The starting design was a 67-residue helical minibinder, modelled against a loop-rich surface of UDP-glucose 4-epimerase.

Target sequence: MESLVSVKKVLITGGTGFIGAPVTDELLKRGYEVHSIIFNTRAPEQPHLIQHQMSLMDADAVTRLLSEYHFEHLIHLAWYVGAKCQMNNANLSWTRTTLDLLQGFHQYGGKKFLGAGTVSEYNYSYGYLQEDQTPITATTLYGQTKASIYNMAKIFCAQNDIAFKWPRVFNLYGPNEKPSRLMPSVAQSMLRGEDVKVSDCLKYQDYLHVFDAARGIVDLFDSEISGAVNISSGIPVQLRTIVNKIATLTDFKGKILWGAIPTSFDDPLVVGCNNRLVKEVGWRQQINLDDGLKDIVEFWRKHNV

Starting binder: MKIEDINLDELTEEQIKKLEELALDYIPEDYVEFLLLGDSSLKKFVKYFRDMGATELIDFLEEIADN

Computed backbone of the complex, before any changes:
């Protein structure tokens, strides 16, 4: 069947970032017409991607865009990512921006809203984090603002018949992760043959490849499931295992200096229960840790310039 | 006061930003985040930075401790 009205429109913010770029790619693969609000970073031109350059903090520009297009679908991934992101007062500015965006989206006919939550909303001391059972007692401004938006948006969307989606994103890894992050840093040092200084790396954490996370976010968006859903592998992995796997993949011959960087860790395990994502949303992980680590080593092998 | 006794919660946003920028030359960002989130091991990190010869970072911390 051929239909001019089969094209699904979605407005995305943050669609050129680490998570947002693969989410944008996944939406395009599924036949969406993707409207992306961009600021400093433009994606390559491609069919069905429309890029709107503006600041999300420019309320007049955002209102004009919403009033022109009457988007029924919104994926809001944009947030502050600069220095001291967990505690920076910019979290308050982005809270205001997010609420203004949601309100304008509703005013001009919005029907489905996805906002990005975070593992930082949870009380980490519980170790195994579950959407409905684990207390939401964030200790950072980032976590608290995200949890507060969730609570406000849940009620606001319900009152206004907007389908509400809140993926709580756990630790992600993959191509285009910041070079200064642990996995990229280790991979780059090992590819250069340099001795690697890390912590004792005894913590267990939940890591998910960013392409699987992007699929999970879009699967949630396309599903009938509402509310909070962990975007996580559900598999605890010790950081030492990750470092050793990268060493093998790079054929590293130098020394790993365990404990050279001091650590202070009080949370030996943080992992996300993904039962809702797997059983209710119907998502499945397609990139296991071994394949995902091969992917990042190959990425850094190509970008070692 | 001594560098090791600096209370990270009392630093200005500019001081925290500078600390982050300097530390990233010596430790991955994930460890900088742990330090800044209330890690009480600042004493251990200062020793590490001294051992690594992080002169500019140590000088910066000394300026903070002197004020």
């Amino acid at each position: 069947m051929e239909s001019l009205v089969s094209v699904k429109k979605v407005l995305i913010t943050g669609g050129t970032g680490f998570i947002g770029a693969p989410v944008t790619d996944e939406l395009l693969k599924r036949g969406y017409e993707v409207h992306s609000i961009i600021f400093n970073t433009r994606a390559p031109e491609q069919p069905h991607l429309i890029q709107h350059q503006m600041s999300l903090m420019d309320a007049d520009a955002v209102t004009r865009l919403l009033s022109e297009y009457h988007f029924e679908h919104l994926i809001h991934l944009a947030w502050y990512v600069g220095a001291k992101c967990q505690m920076n007062n910019a979290n308050l500015s982005w809270t205001r921006t997010t609420l203004d965006l949601l309100q304008g989206f509703h005013q001009y006919g919005g029907k489905k809203f996805l906002g990005a939550g975070t593992v930082s909303e949870y009380n980490y001391s519980y170790g195994y984090l579950q959407e409905d059972q684990t207390p939401i007692t964030a200790t950072t401004l980032y976590g608290q603002t995200k949890a507060s938006i969730y609570n406000m948006a849940k009620i606001f969307c319900a009152q206004n018949d907007i389908a509400f989606k809140w993926p709580r994103v756990f630790n992600l890894y993959g191509p285009n992760e910041k070079p200064s992050r642990l996995m990229p840093s280790v991979a780059q040092s090992m590819l250069r043959g340099e001795d690697v200084k890390v912590s004792d790396c005894l913590k267990y954490q939940d890591y998910l490849h960013v392409f699987d996370a992007a699929r999970g976010i879009v699967d949630l968006f396309d599903s009938e499931i509402s509310g909070a859903v962990n975007i996580s592998s559900g598999i605890p992995v010790q950081l030492r295992t990750i470092v050793n796997k990268i060493a093998t993949l790079t054929d590293f011959k130098g020394k790993i200096l365990w404990g050279a960087i001091p650590t202070s860790f009080d949370d030996p395990l943080v992992v996300g229960c993904n039962n809702r994502l797997v059983k209710e949303v119907g998502w499945r992980q397609q990139i296991n840790l071994d394949d995902g680590l091969k992917d990042i080593v190959e990425f850094w092998r190509k970008h070692n310039v | 006061m001594k560098i090791e006794d600096i209370n990270l919660d009392e630093l200005t946003e500019e001081q925290i930003k500078k600390l982050e920028e300097l530390a990233l030359d010596y430790i991955p960002e994930d460890y900088v985040e742990f330090l800044l989130l209330g890690d009480s091991s600042l004493k251990k990190f200062v020793k590490y930075f001294r051992d690594m010869g992080a002169t500019e970072l140590i000088d910066f911390l000394e300026e903070i401790a002197d004020n």

All structures and outcomes here were computed, and none was measured in a laboratory.

The binder's first helix rested against target Ala83 and Lys84. The following loop and second helix ran past target Lys178, Ser180, Arg181 and Leu182, also reaching Val198, Ser199 and Ile261. The third helix lay over target Lys197 and the loop from Ala260 to Pro262. Each variant was made from the running best and compared with it.

Changing binder Asp39 to Val gave a poorer predicted binder. The aspartate, in a loop, had only grazed target Ser264, and the variant could not be placed reliably. So faint a contact does not explain the loss, although a β-branched valine may have suited the loop's shape less well.

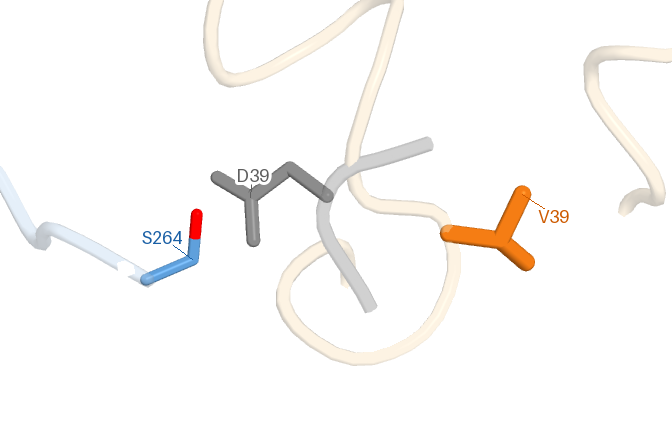
Asp39 to Val, overlaid on the earlier pose, with the old side chain in gray, the new one in orange and target Ser264 in blue. These views use one predicted model apiece and draw its polar contacts as dashes; the text goes by what most predictions agree on, which may be fewer bonds.

Binder Pro28 to Leu ranked lower. Just ahead of the second helix, the proline had nestled against Leu182 and Ser185 on a target helix. No dependable pose emerged with leucine, which is also nonpolar but probably could not replace the compact ring or its restraint on the backbone.

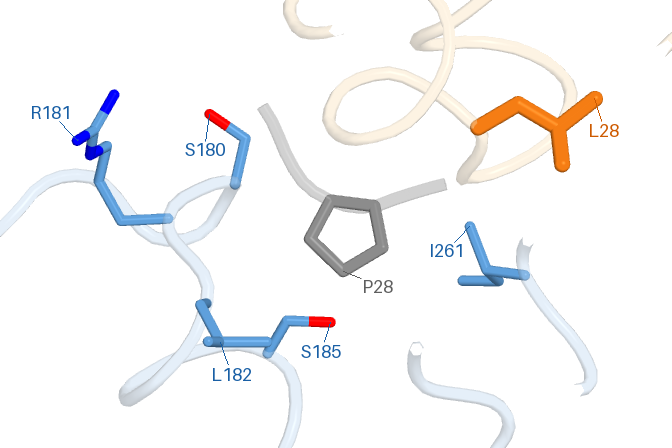
Pro28 to Leu, overlaid on the earlier pose beside target Leu182 and Ser185.

In the same binder loop, Ile27 to Val was predicted to be deleterious. Isoleucine had leaned against target Ile261, and the variant's placement was uncertain. Valine is one carbon smaller, which may have thinned that hydrophobic contact in this version of the binder.

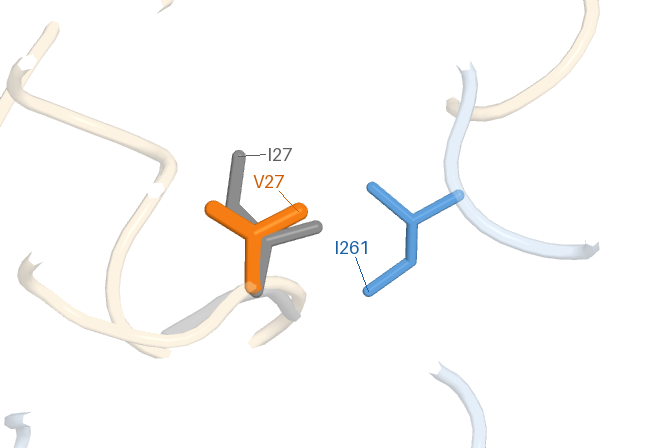
Ile27 to Val, superimposed on the earlier pose next to target Ile261.

With Tyr31 to Lys and Leu37 to His in the binder's second helix, the modelled interaction got weaker. Tyr31 had fitted among target Leu182, Val198, Ser199 and Ile261, hydrogen bonding to the side chain and backbone of Ser199, while Leu37 had met target Gln86. The variant had no convincing pose. A charge in the tyrosine's largely nonpolar site was a plausible cause, though the histidine may have contributed.

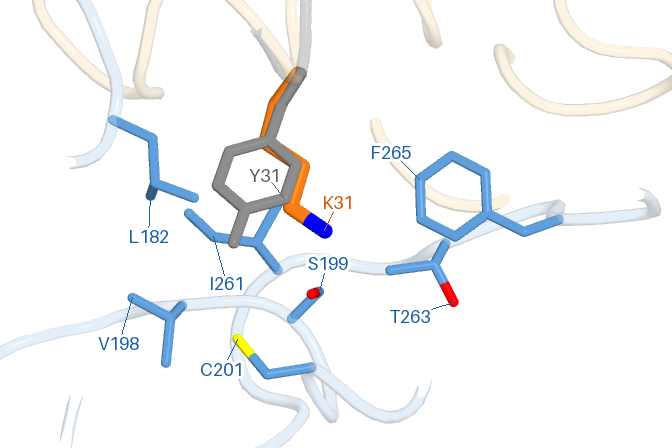
Tyr31 to Lys, overlaid on the earlier pose among target Leu182, Val198, Ser199 and Ile261.

A variant combining binder Glu20 to Gln with Ser41 to Tyr ranked below the running best. Glu20, in the first helix, had touched target Ala83 and hydrogen bonded to the backbone of Lys84; loop residue Ser41 had just brushed target Ser264. Either the lost charge or the added bulk could have mattered, and no trustworthy pose was available to suggest which.

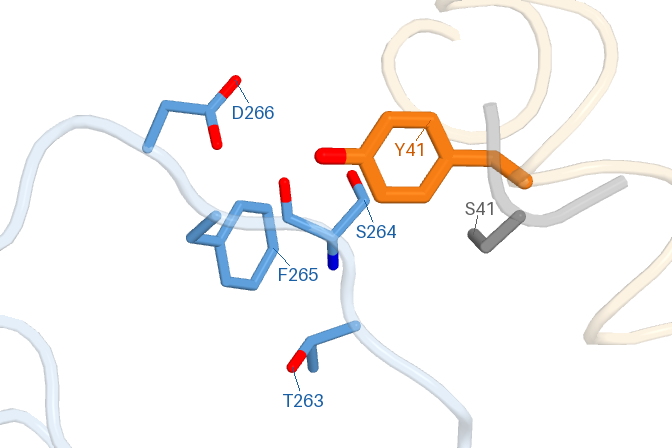
Ser41 to Tyr, superimposed on the earlier pose near target Ser264 and Phe265.

Together, Asp30 to Leu and Glu33 to Ile in the binder's second helix were predicted to be damaging. Both acids had formed salt bridges with target Arg181, and Asp30 had also hydrogen bonded to the backbone of target Leu182. Hydrocarbon side chains can do neither, which likely explains why the variant found no clear position.

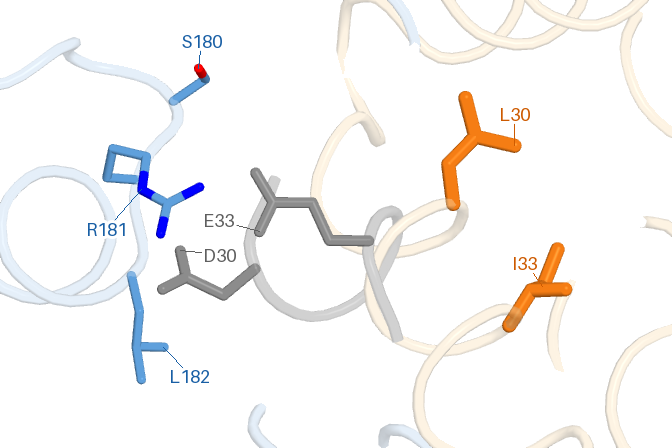
Asp30 to Leu and Glu33 to Ile, overlaid on the earlier pose by target Arg181 and Leu182.

Replacing Met52 with Glu in the binder's third helix gave a better predicted binder. Methionine had lain against Lys197 on a target strand; glutamate kept that contact and added a salt bridge. Pairing the lysine's charge while still touching it was the likely benefit. This variant became the running best.

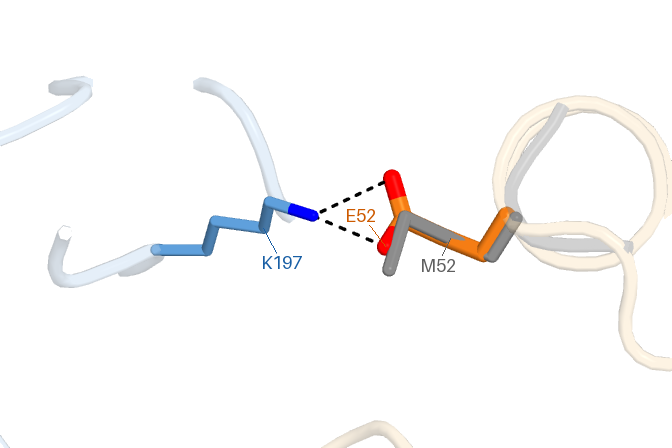
Met52 to Glu beside target Lys197.

The modelled interaction grew stronger with binder Phe34 to Asn and Phe45 to Tyr. In the third helix, Tyr45 preserved the ring's contact with target Pro262 and added a hydrogen bond to its backbone. Position 34, in the second helix, went from skimming target Lys203, Ser264 and Phe265 to skimming Thr263, and binder Tyr48 lost its contact with Pro262. The new hydrogen bond or the removal of a little-used hydrophobic ring might have helped, but neither was isolated. Both substitutions were carried forward.

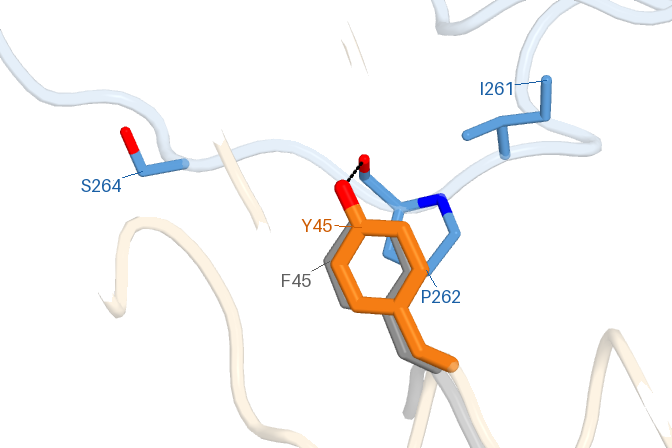
Phe45 to Tyr with target Ile261, Pro262 and Ser264.

Binder Ile27 to Phe, paired with Glu33 to Met, ranked far lower. Ile27 had adjoined target Ile261, and Glu33 had been salt-bridged to target Arg181. The variant could not be positioned with confidence, so crowding by the larger ring and loss of the charge pair both remained possible explanations.

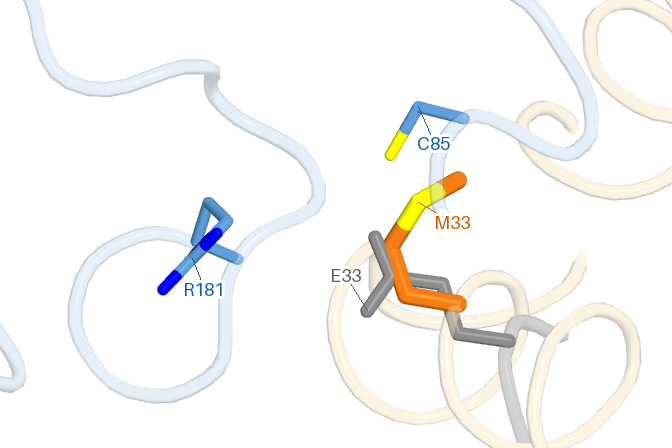
Glu33 to Met near target Cys85 and Arg181.

Lengthening binder Asp9 to Glu was predicted to be neutral. This loop aspartate had made a salt bridge with target Lys84, whereas glutamate held no consistent contact, suggesting that the bridge contributed little. The running best kept Asp9.

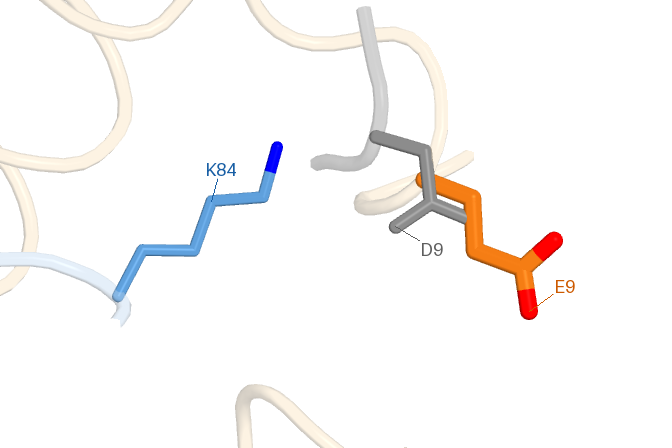
Asp9 to Glu with target Lys84.

Leu37 to Ile in the binder's second helix and Lys44 to Ile in its third produced a much poorer predicted binder. Leucine had reached target Gln86 and Met87, but isoleucine reached only Gln86; position 44 stayed against target Pro262. That small difference hardly accounts for so large a drop. Adding β-branched residues to helices, or removing the lysine's charge, may also have been costly.

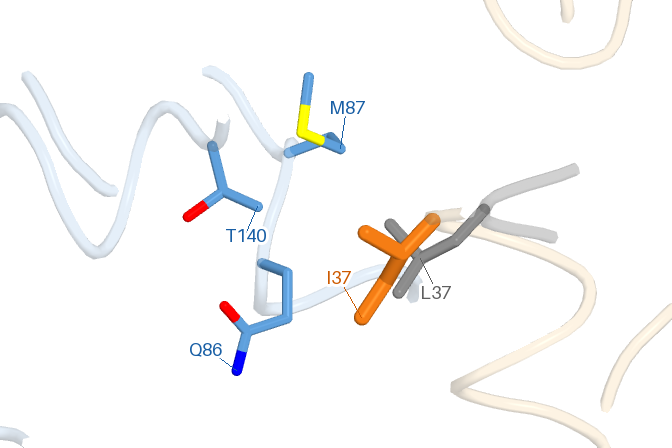
Leu37 to Ile near target Gln86, Met87 and Thr140.

Substituting binder Tyr31 with Asp was predicted to be severely damaging. No reliable pose remained. Aspartate is probably too short to span target Leu182, Val198 and Ile261 and reach Ser199 as tyrosine had, and its charge would be costly to bury there.

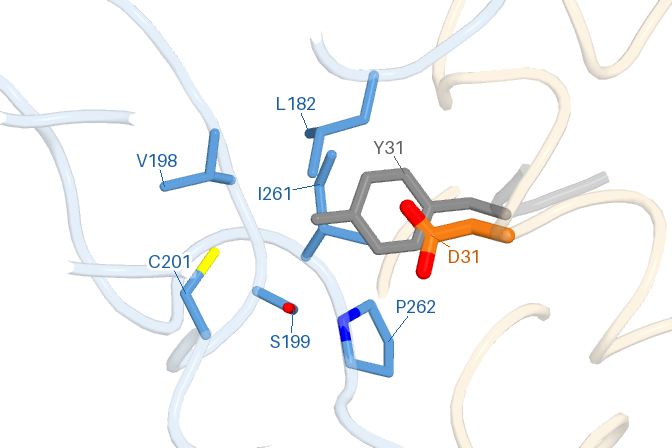
Tyr31 to Asp among target Leu182, Val198, Ser199 and Ile261.

When binder Ile27 to Val was combined with Glu29 to Gln, the variant ranked higher. Val27 still met target Ile261. At the start of the second helix, Gln29 gave up the salt bridge to target Lys178 but retained the hydrogen bonds to Ser180 and the contact with Arg181. Elsewhere, binder Leu24 gained contact with target Ser180, while target Phe265 gained a backbone hydrogen bond from pairing with binder Asp39 and a contact with binder Ser41. Binder Glu20 lost its hydrogen bond to target Lys84.

Because Val27 alone had ranked lower in the starting design, the gain may have come from Gln29, from the pairing, or from the changed background. Both substitutions entered the running best.

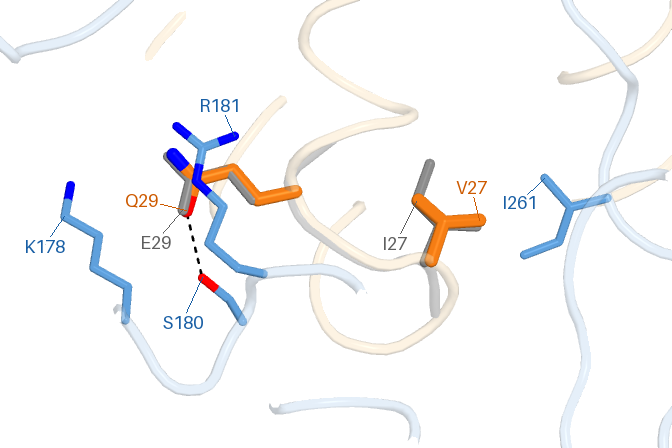
Glu29 to Gln and Ile27 to Val with target Lys178, Ser180, Arg181 and Ile261.

Binder Val27 to Ala with Asn34 to Glu made the modelled interaction much weaker. Alanine no longer held target Ile261, and position 34 exchanged the hydrogen bond it had by then made to target Ser264 for contact with Phe265. Binder Asp39 and Ser41 let go of Phe265, and binder Tyr45 lost Ile261. The hold on this target loop seemed to loosen broadly, though either substitution could have been responsible.

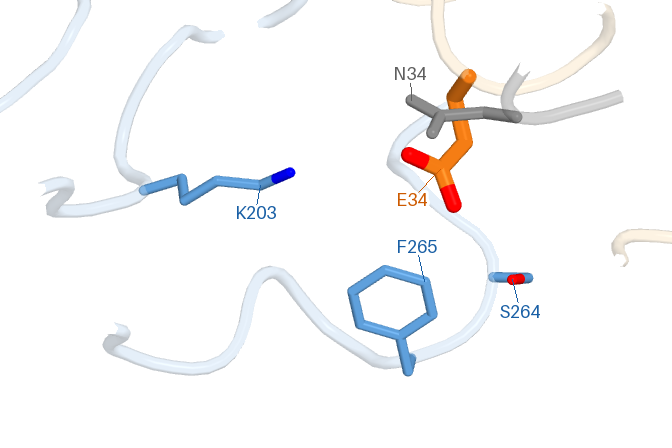
Asn34 to Glu near target Lys203, Ser264 and Phe265.

The binder Tyr31 to Glu variant ranked far below the running best. Glutamate touched only target Ile261, losing Leu182, Val198 and the hydrogen bonds to Ser199. Binder Pro28 also left target Ser185, and target Phe265 met binder Asn34 and Leu37 instead of Asp39 and Ser41. Binder Glu20 regained its bond to target Lys84, evidently without compensating. As with lysine and aspartate, a charged side chain appeared unable to replace the ring.

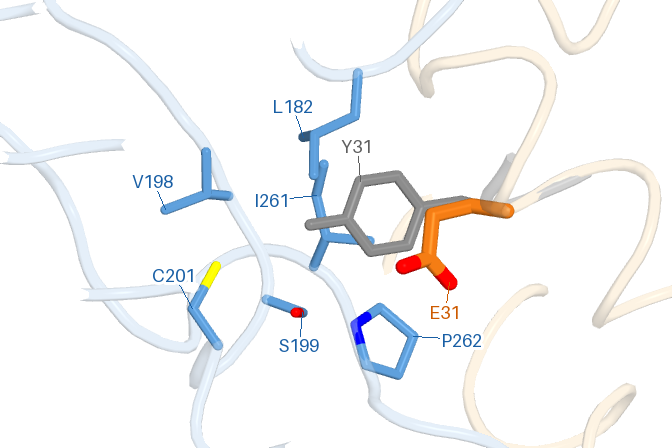
Tyr31 to Glu among target Leu182, Val198, Ser199 and Ile261.

Introducing binder Glu33 to Gln alongside Asp39 to Met was predicted to be strongly deleterious. Glu33 had paired with target Arg181, and Asp39 had shared a backbone hydrogen bond with target Phe265; the variant's position was unresolved. Glutamine cannot form the salt bridge, and methionine may have reshaped the loop, but their effects could not be separated.

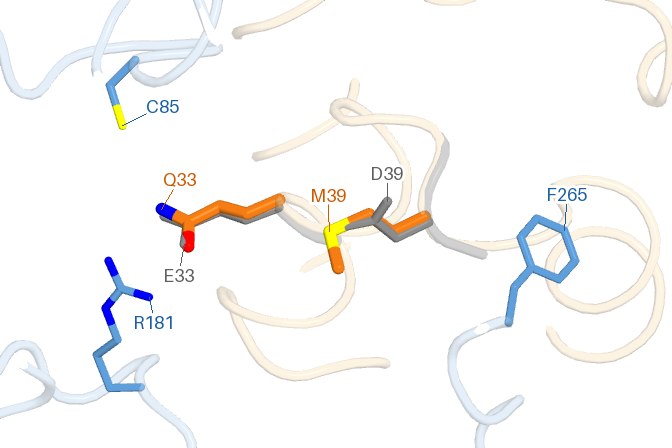
Asp39 to Met and Glu33 to Gln, overlaid on the earlier pose near target Arg181 and Phe265.

Binder Lys17 to Glu and Tyr45 to Phe were predicted to be tolerated, leaving the rank about level. In the first helix, Glu17 settled against target Ala83, which lysine had scarcely reached. Phe45 stayed against target Ile261 and Pro262 without the hydrogen bond. The hydroxyl therefore seemed dispensable, unless Glu17 offset its loss. Neither substitution was kept.

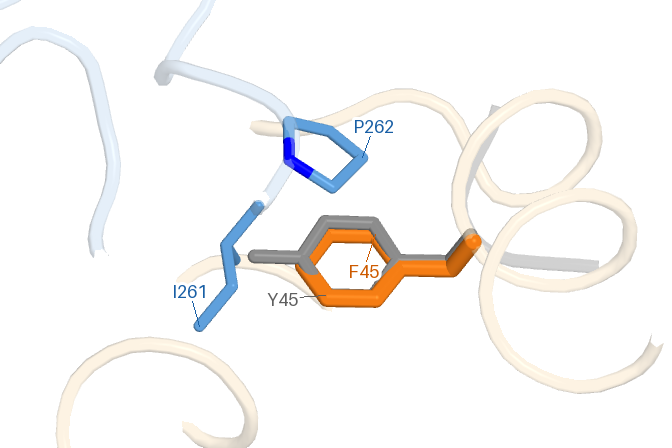
Tyr45 to Phe beside target Ile261 and Pro262.

The best design overall carried Ile27 to Val, Glu29 to Gln, Phe34 to Asn, Phe45 to Tyr and Met52 to Glu. It ranked far higher than the start, and its interface was confidently predicted.

Final binder: MKIEDINLDELTEEQIKKLEELALDYVPQDYVENLLLGDSSLKKYVKYFRDEGATELIDFLEEIADN

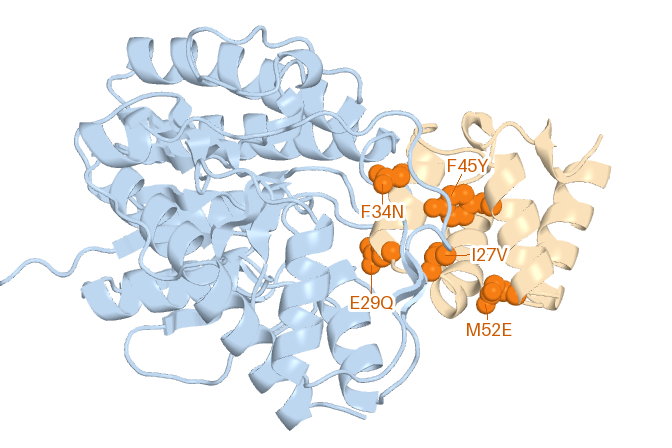
The final complex, with the target in pale blue, the binder in pale orange and side chains that differ from the start as orange spheres.

Against this target, the predictions favored a tyrosine at binder position 31, filling the space among target Leu182, Val198 and Ile261 and hydrogen bonding to Ser199. Nearby, they favored proline at 28 and a medium aliphatic residue at 27, where the choice between isoleucine and valine may depend on the rest of the sequence. Aromatic rings at binder positions 45 and 48 covered target Ile261 and Pro262, with either tyrosine or phenylalanine apparently serving at 45.

Around that core, the predictions favored acids at binder positions 30 and 33, facing target Arg181, and at 52, facing target Lys197, though only 52 was tested alone. Salt bridges to target Lys84 and Lys178 appeared optional. The best design had neutral amides at 29 and 34, hydrogen bonding to target Ser180 and Ser264, and retained Asp39 in the loop beside target Phe265. The clearest thing to avoid was a charged residue at binder position 31. Paired substitutions also argued, less directly, against alanine or phenylalanine at 27, removing the acid at 33, and isoleucines at both 37 and 44.